The target is a VOC family protein from Cohnella, and the binder is a nanobody.

Target sequence: MNILETALLANDLEPIKRFYMDTLGLSVATETEERVSFRAGASRLTFERSADVANPYYHFAFNVSTSRMETALEWLEAKGVEVRFVRGSRIVHSESWNSESVYFGDPAGNVVELIARHSLPGGSSEPYHPGSVFGISEIGLPADDVPALSAYLQDVAGVDVYRREDVSFAPLGDEEGLFILSSVGRTWLGSEQPSVVYPLRVALRQEGRDLPRILHYPYSLEFR

Starting binder: QVQLVESGGGLVQPGGSLRLSCAASGSDSDNVMRGWYRQAPGKQRELVAHIINGAFINYADSVKGRFTISRDNAKNTVYLQMNSLKPEDTAVYYCNEIDLDALFRVSASDEGYRSWGQGTQVTVSS

The predicted pose of the binder on its target:
Amino acid sequence: MNILETALLANDLEPIKRFYMDTLGLSVATETEERVSFRAGASRLTFERSADVANPYYHFAFNVSTSRMETALEWLEAKGVEVRFVRGSRIVHSESWNSESVYFGDPAGNVVELIARHSLPGGSSEPYHPGSVFGISEIGLPADDVPALSAYLQDVAGVDVYRREDVSFAPLGDEEGLFILSSVGRTWLGSEQPSVVYPLRVALRQEGRDLPRILHYPYSLEFR
Amino acid sequence: QVQLVESGGGLVQPGGSLRLSCAASGSDSDNVMRGWYRQAPGKQRELVAHIINGAFINYADSVKGRFTISRDNAKNTVYLQMNSLKPEDTAVYYCNEIDLDALFRVSASDEGYRSWGQGTQVTVSS
Repeated sequence: MNILETALLANDLEPIKRFYMDTLGLSVATETEERVSFRAGASRLTFERSADVANPYYHFAFNVSTSRMETALEWLEAKGVEVRFVRGSRIVHSESWNSESVYFGDPAGNVVELIARHSLPGGSSEPYHPGSVFGISEIGLPADDVPALSAYLQDVAGVDVYRREDVSFAPLGDEEGLFILSSVGRTWLGSEQPSVVYPLRVALRQEGRDLPRILHYPYSLEFR
Repeated sequence: QVQLVESGGGLVQPGGSLRLSCAASGSDSDNVMRGWYRQAPGKQRELVAHIINGAFINYADSVKGRFTISRDNAKNTVYLQMNSLKPEDTAVYYCNEIDLDALFRVSASDEGYRSWGQGTQVTVSS
């Protein structure tokens, strides 16, 4: 599944722009007073300014091409970004996903992840740098009924369950891009923040009919 | 086109309770956020609570555990139950409705996606 864009809300774009542009080194694709869009490889990470939704926050991940996740950890800490501990480690190893991840926060309280998926071709032994980001890997979708949302998205987006799901958690898509369905109130991995439903938009690179709203959720889905 | 009418404000002693109501008319969308905001004298308007699509609720930290937002779909009315009131809760309380489809449109000055009520005064004083 190829995520072309995620559009998220933020109360203040200035700290967001400083973080993603100056700290993380992503280039700006477009900018107005009301929105900013960053290049994340082939994907766009977009923030829309909103004074109406207080303290919106999300979980999302970037795919990175480095096979040396310790260099991403070092790079982030050299920039003053605190990499979080998950189960006693700052680098999270997943045997079942064949991946390594690091987790950190942004100024808006977003739970941000860099993930290296070792089963993807084109991995590099070079140290991490901002150019290692090649796409949006994950977008979190909190749900009050994970099985129902999972079945719906498998039908309308033509995606499959990645590895496995349960009643509270469902990764949908593939290693290039996942919806991460999580029960409302479940803690986002790499944080102490519960998953909360906030408005968002996702655009996919595939055929399909646009959905201005997914079921009863404030989530829109576009197909390009 | 959406009209919002607040009611239920008044004077109450510290530790008391009030229930605010916000009746909406002219709204056909169910992809909306309904919320309560407040503005104390000399301060900016701040969020108190909101409900997204009649289901997903958030509160400001200052009111968690004391205030409850709820909705009666049949009456198209949103309520704010305010318990354990403090002098700091003294403000004009406004309800609003936000068209969630419009939130992701690019617009420099578009205010048409939000509607506000006239406000209701809450005064917490001994």

The site combines strands and loops. The target's strands supply A7, L8, L9, E48, L200 and R201, and its loops supply D52 to N55, V197 to P199, R213 and H216 to P218. Residues are numbered sequentially along each chain, without an antibody numbering scheme.

All structures and binding changes here are computed predictions, with nothing measured. Each step edits the best design so far, called the reference, and is compared with it.

For predicted binding to the target, G54P in CDR2 is very harmful. Neither residue holds a steady contact, but binder F56 loses target P218, binder N58 its hydrogen bond to target Y198, and binder D30 its salt bridge to target R213. New contacts from binder N31 and A55 do not compensate. Proline may deny the loop a shape that glycine allows.

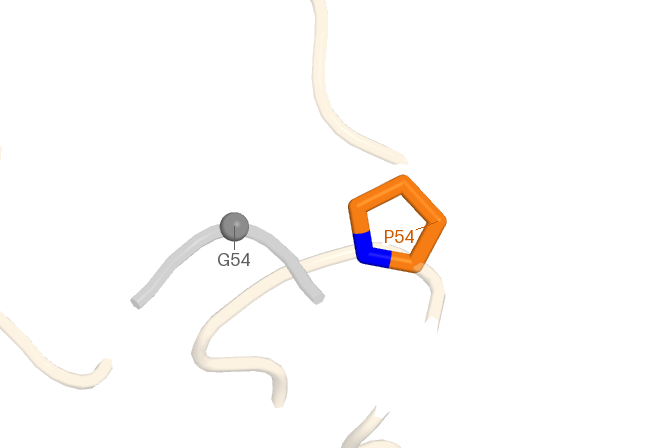
G54P, with the old binder laid onto the new pose, the old side chain gray and the new orange; target residues, blue elsewhere, are too distant to draw. Throughout, dashed lines are the polar contacts of just the one model drawn; the text follows the consensus of the predictions, so the two can differ.

With F104D in CDR3, predicted affinity falls far below the reference. The phenylalanine lies against target A7, L8, L9, E48, P199, L200 and R201. Aspartate offers only a salt bridge to that arginine, and binder L103 loses target P199. A small charged group seems a poor substitute for a ring covering a largely nonpolar patch.

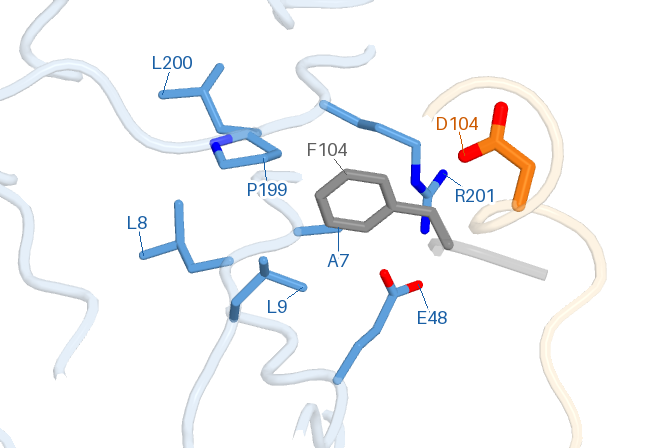
F104D with target A7, L8, L9, E48, P199, L200 and R201.

The I52A variant is dropped, as it is predicted to bind worse. In CDR2, isoleucine reaches target P218, while alanine makes no steady contact. Nearby, binder N53 and N58 lose their hydrogen bonds and F56 loses target D144, suggesting that so small a side chain unsettles the loop.

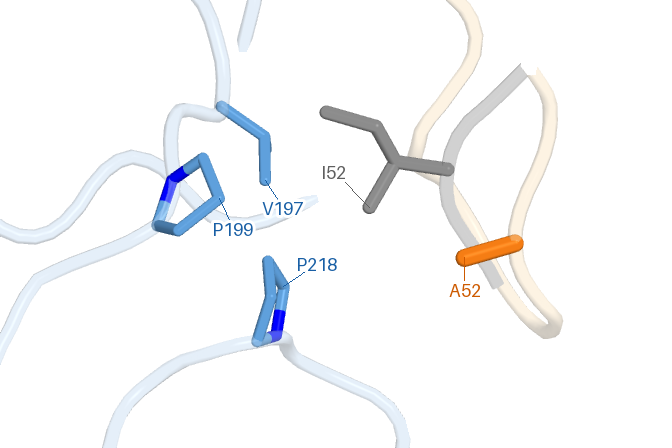
I52A with target V197, P199 and P218.

Under N53L in CDR2, the interaction is expected to be about unchanged. A hydrogen bond to the backbone of target H216 gives way to leucine packing against target R213, Y217 and P218, while binder N31 and F56 lose some packing. The gains and losses may cancel, and asparagine stays.

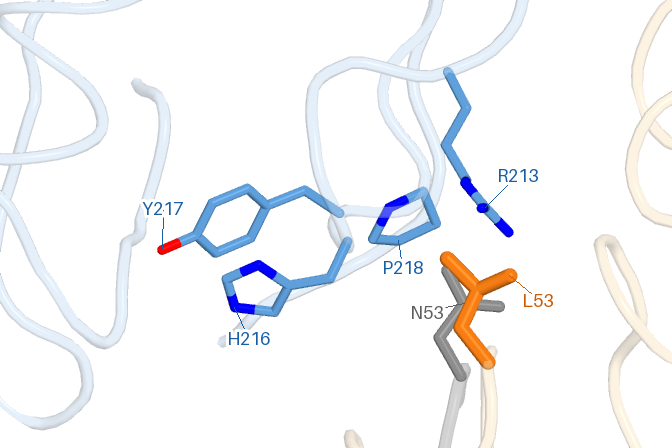
N53L with target R213, H216, Y217 and P218.

For S107Q in CDR3, the modelled interface binds much as before. Serine only grazes target E34, and the longer glutamine finds no lasting partner. Little is lost or gained, and the edit is not kept.

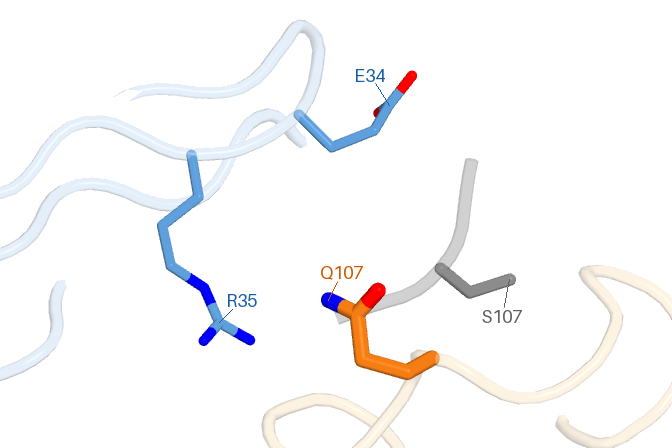
S107Q with target E34 and R35.

For predicted binding, N58M in CDR2 is of little consequence. Asparagine hydrogen-bonds to target Y198, whereas methionine merely brushes that residue and target A54. The bond appears dispensable, perhaps because water can satisfy the same groups. The reference stands.

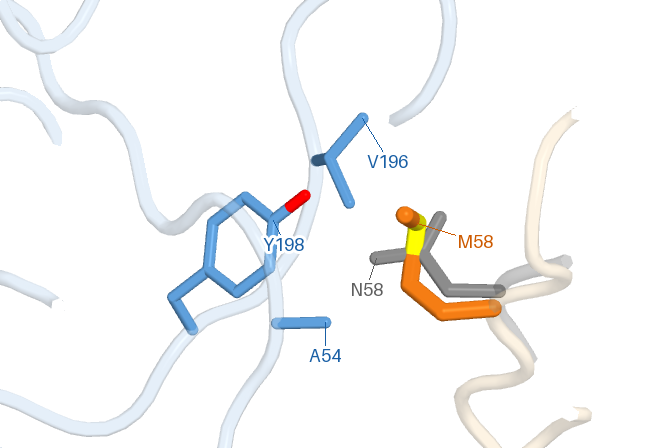
N58M with target A54, V196 and Y198.

With D30P in CDR1, computed affinity roughly matches the reference. The salt bridge to target R213 disappears, but the binder's backbone hydrogen bond to it survives, and the proline ring rests against the arginine. That may be an even trade, and aspartate is retained.

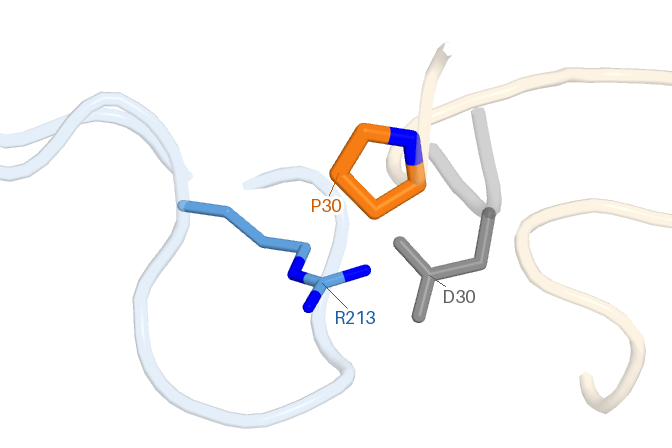
D30P with target R213.

The L100I variant is a keeper, predicted to bind better, and becomes the reference. Leucine at this CDR3 position touches target P199, and isoleucine reaches both P199 and P218. The side chains are equal in size, but isoleucine branches nearer the backbone, a shape that seems to fit these nonpolar proline rings better.

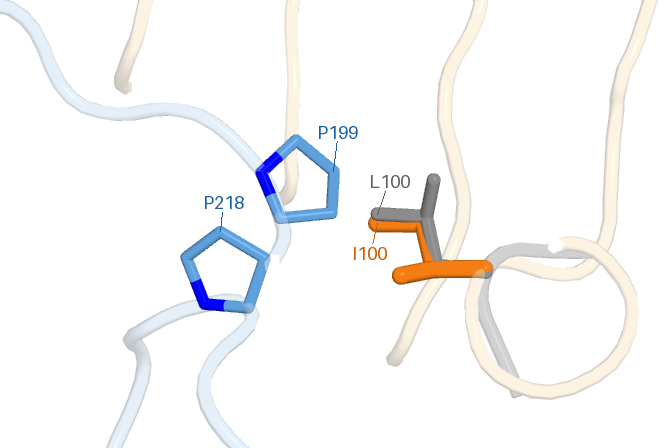
L100I with target P199 and P218.

Under F56K in CDR2, the interaction is predicted to be strongly disfavoured. Phenylalanine spreads across target D144, V197, H216, Y217 and P218. The lysine variant cannot be placed reliably, so its contacts are unknown, but a flexible, charged chain plausibly cannot replace a broad ring here.

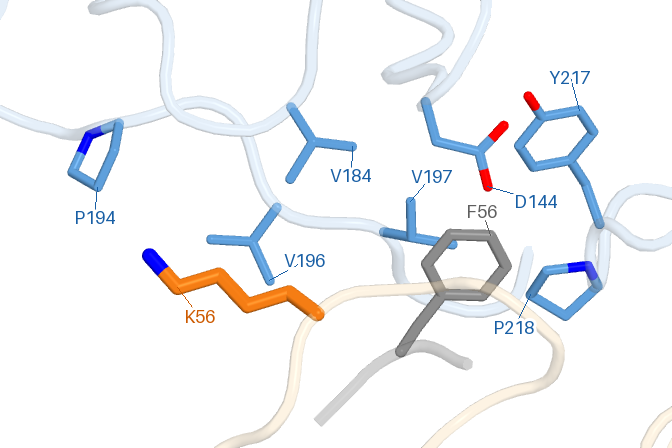
F56K with target residues including D144, V197, Y217 and P218.

For I52M, the modelled interface binds about as well as the reference. With L100I in place, binder I52 meets both target P199 and P218. Methionine keeps only P199, while binder L103 picks up target D52. Reaching target P218 from here seems optional, and the edit is set aside.

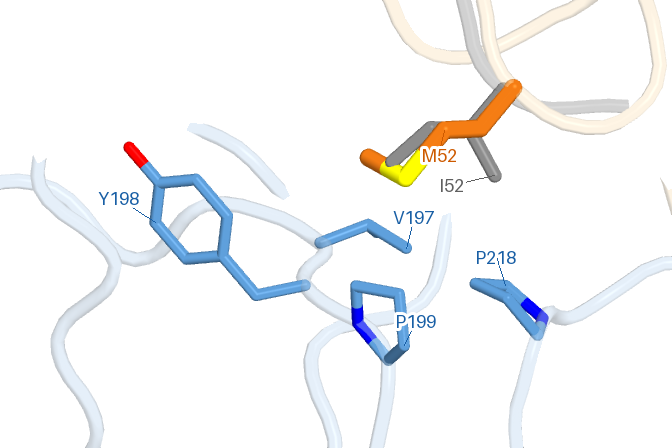
I52M with target V197, Y198, P199 and P218.

For predicted binding, M33N in CDR1 together with L103N in CDR3 is very harmful. Binder M33 lies against target D52 and V53, and binder L103 against target L9. Of their replacements, N33 has no stable contact and N103 only glancing ones. Binder I100 also loses target P199, although new hydrogen bonds form elsewhere. Lost nonpolar packing is a likely cause, but neither edit can be blamed alone.

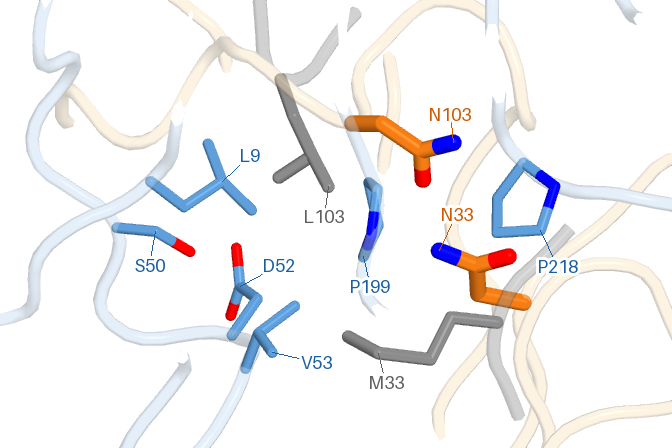
M33N and L103N with target L9, S50, D52, V53, P199 and P218.

With I52P and L103Y on the binder, predicted affinity drops steeply. The isoleucine contacts target P199 and P218, and the leucine target L9, but the variant yields no trustworthy pose for comparison. Proline might distort CDR2, or tyrosine might crowd the interface; this step cannot separate the two.

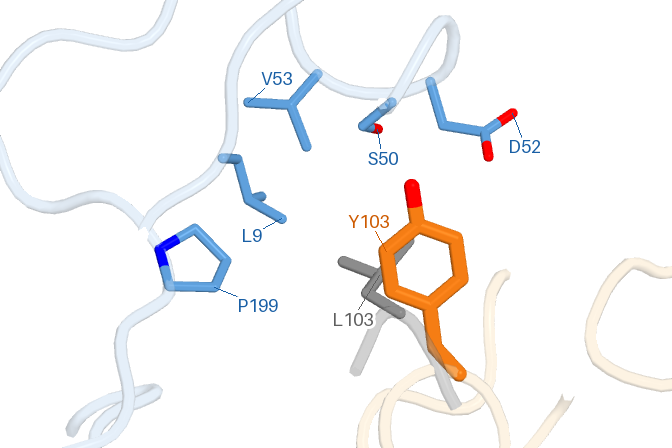
L103Y, with the variant laid onto the earlier design's pose, beside target L9, S50, D52, V53 and P199.

The F56T variant is dropped, with far worse predicted binding. Threonine touches target V197 and hydrogen-bonds to its backbone, but gives up target D144, H216, Y217 and P218. Taken with the lysine result, this suggests that the position needs broad coverage, which a new hydrogen bond does not replace.

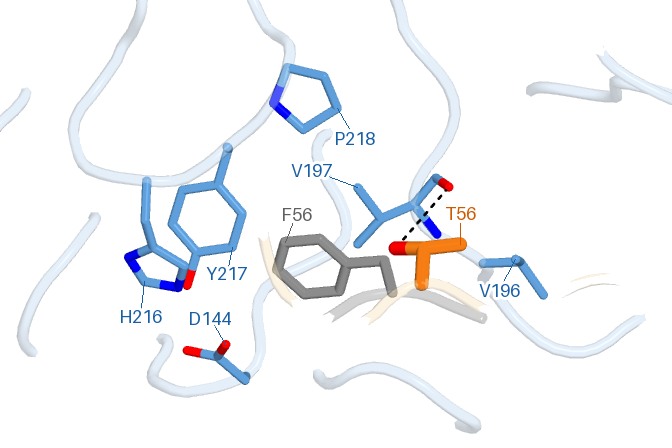
F56T with target D144, V196, V197, H216, Y217 and P218.

Under A55G in CDR2 plus G112E in CDR3, the interaction is expected to be disfavoured. Neither position has a steady target contact before or after, although binder D30 loses its salt bridge to target R213. Since D30P tolerates that loss, the contacts do not explain the result well. Adding or removing a glycine may alter loop flexibility.

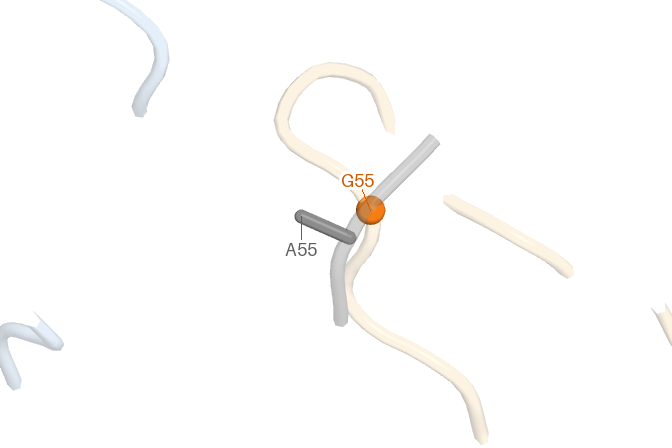
A55G, with no target residue near enough to draw.

For D101E with S107R, both in CDR3, the modelled interface binds better, and both edits enter the reference. Binder E101 just reaches target R201, where the shorter aspartate has no contact, and binder R107 gives up serine's faint touch on target E34. Nearby, binder R105 now lies against target E34 and E48, while binder F104 loses target E48 and gains a backbone hydrogen bond to target R35. The benefit may come from the loop resettling, and cannot be assigned to either edit.

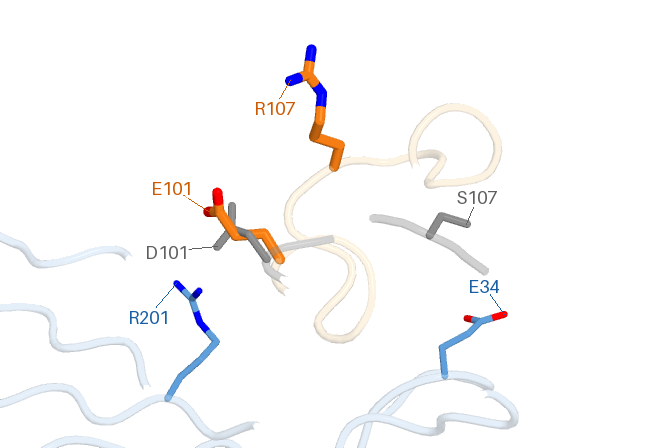
D101E and S107R with target E34 and R201.

For predicted binding, I52T is beneficial, and it is carried forward. Threonine gives up isoleucine's contacts with target P199 and P218 and makes no steady ones itself. However, binder L47 and N58 gain target V53, and binder H50 hydrogen-bonds to the backbone of target D52 in place of binder Y37. Binder N53 loses its bond to target H216, and R105 its packing against target E48. Threonine may let this face settle toward target V53 while giving the loop support that alanine cannot, though alanine is tested in an earlier reference.

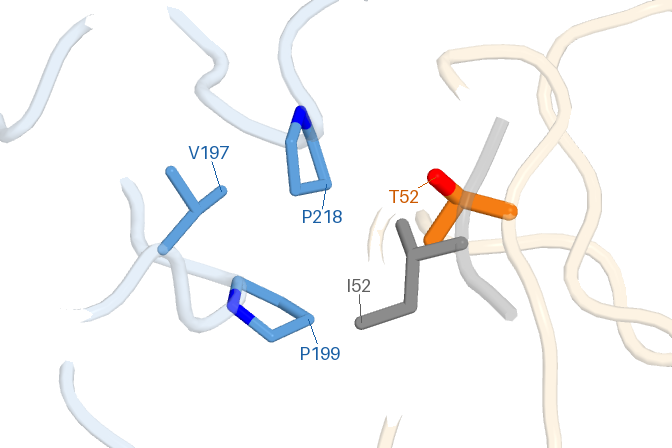
I52T with target V197, P199 and P218.

With T52I and R107S on the binder, predicted affinity decreases, so the reference stands. Isoleucine regains target P199 and P218, and binder Y37 and N53 recover their bonds to the target backbone. Binder H50 loses its bond to target D52, however, and binder L47 loses target V53. Position 107 has no steady contact either way. This largely mirrors the previous step, though R107S may share responsibility.

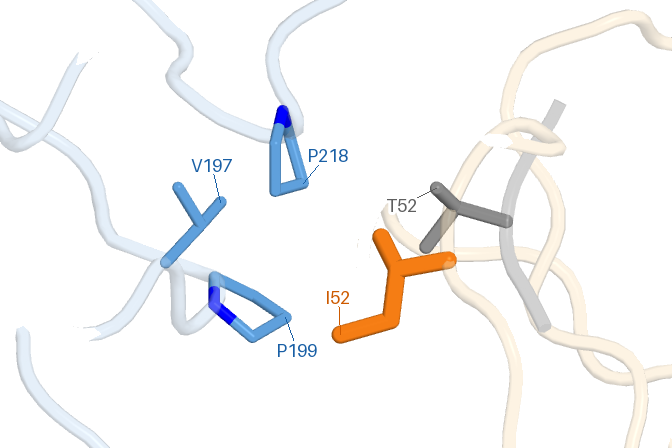
T52I with target V197, P199 and P218.

The best design carries I52T, L100I, D101E and S107R. It is predicted to bind far better than the start, and its interface is modelled with confidence.

Final binder: QVQLVESGGGLVQPGGSLRLSCAASGSDSDNVMRGWYRQAPGKQRELVAHITNGAFINYADSVKGRFTISRDNAKNTVYLQMNSLKPEDTAVYYCNEIDIEALFRVRASDEGYRSWGQGTQVTVSS

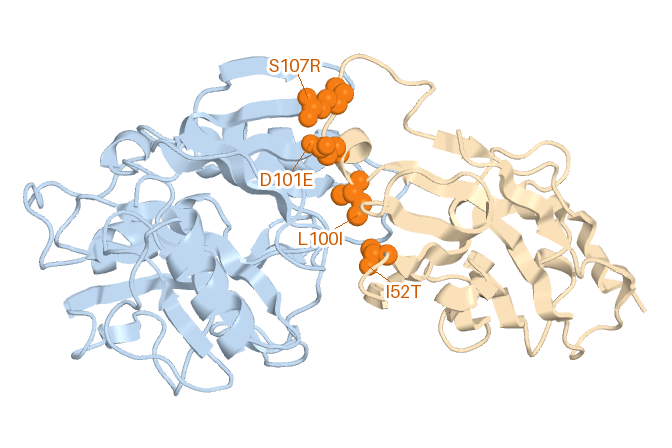
The final complex, with the target pale blue, the binder pale orange and the side chains that differ from the start as orange spheres.

The predictions favour a binder anchored by aromatic rings: F104 on the target patch around L9, P199 and R201, and F56 across target V197 and H216 to P218. They prefer isoleucine to leucine at binder position 100, against the target's prolines, and support keeping binder M33 and L103 nonpolar, although those are only tested in paired edits. At binder position 52 they favour threonine, which comes with added contact between other binder residues and target V53.

Around this core, the favoured design matches charges, pairing binder E101 with target R201, binder R105 with target E34 and E48, and binder R114 with target D52. None of these pairs is tested alone, and E101 is favoured together with R107. Binder positions 30, 53 and 58 each tolerate the nonpolar replacement tried. The predictions argue against small polar or charged residues in place of the aromatic anchors, proline at binder position 54, alanine at 52, and the pairs M33N with L103N, I52P with L103Y, and A55G with G112E.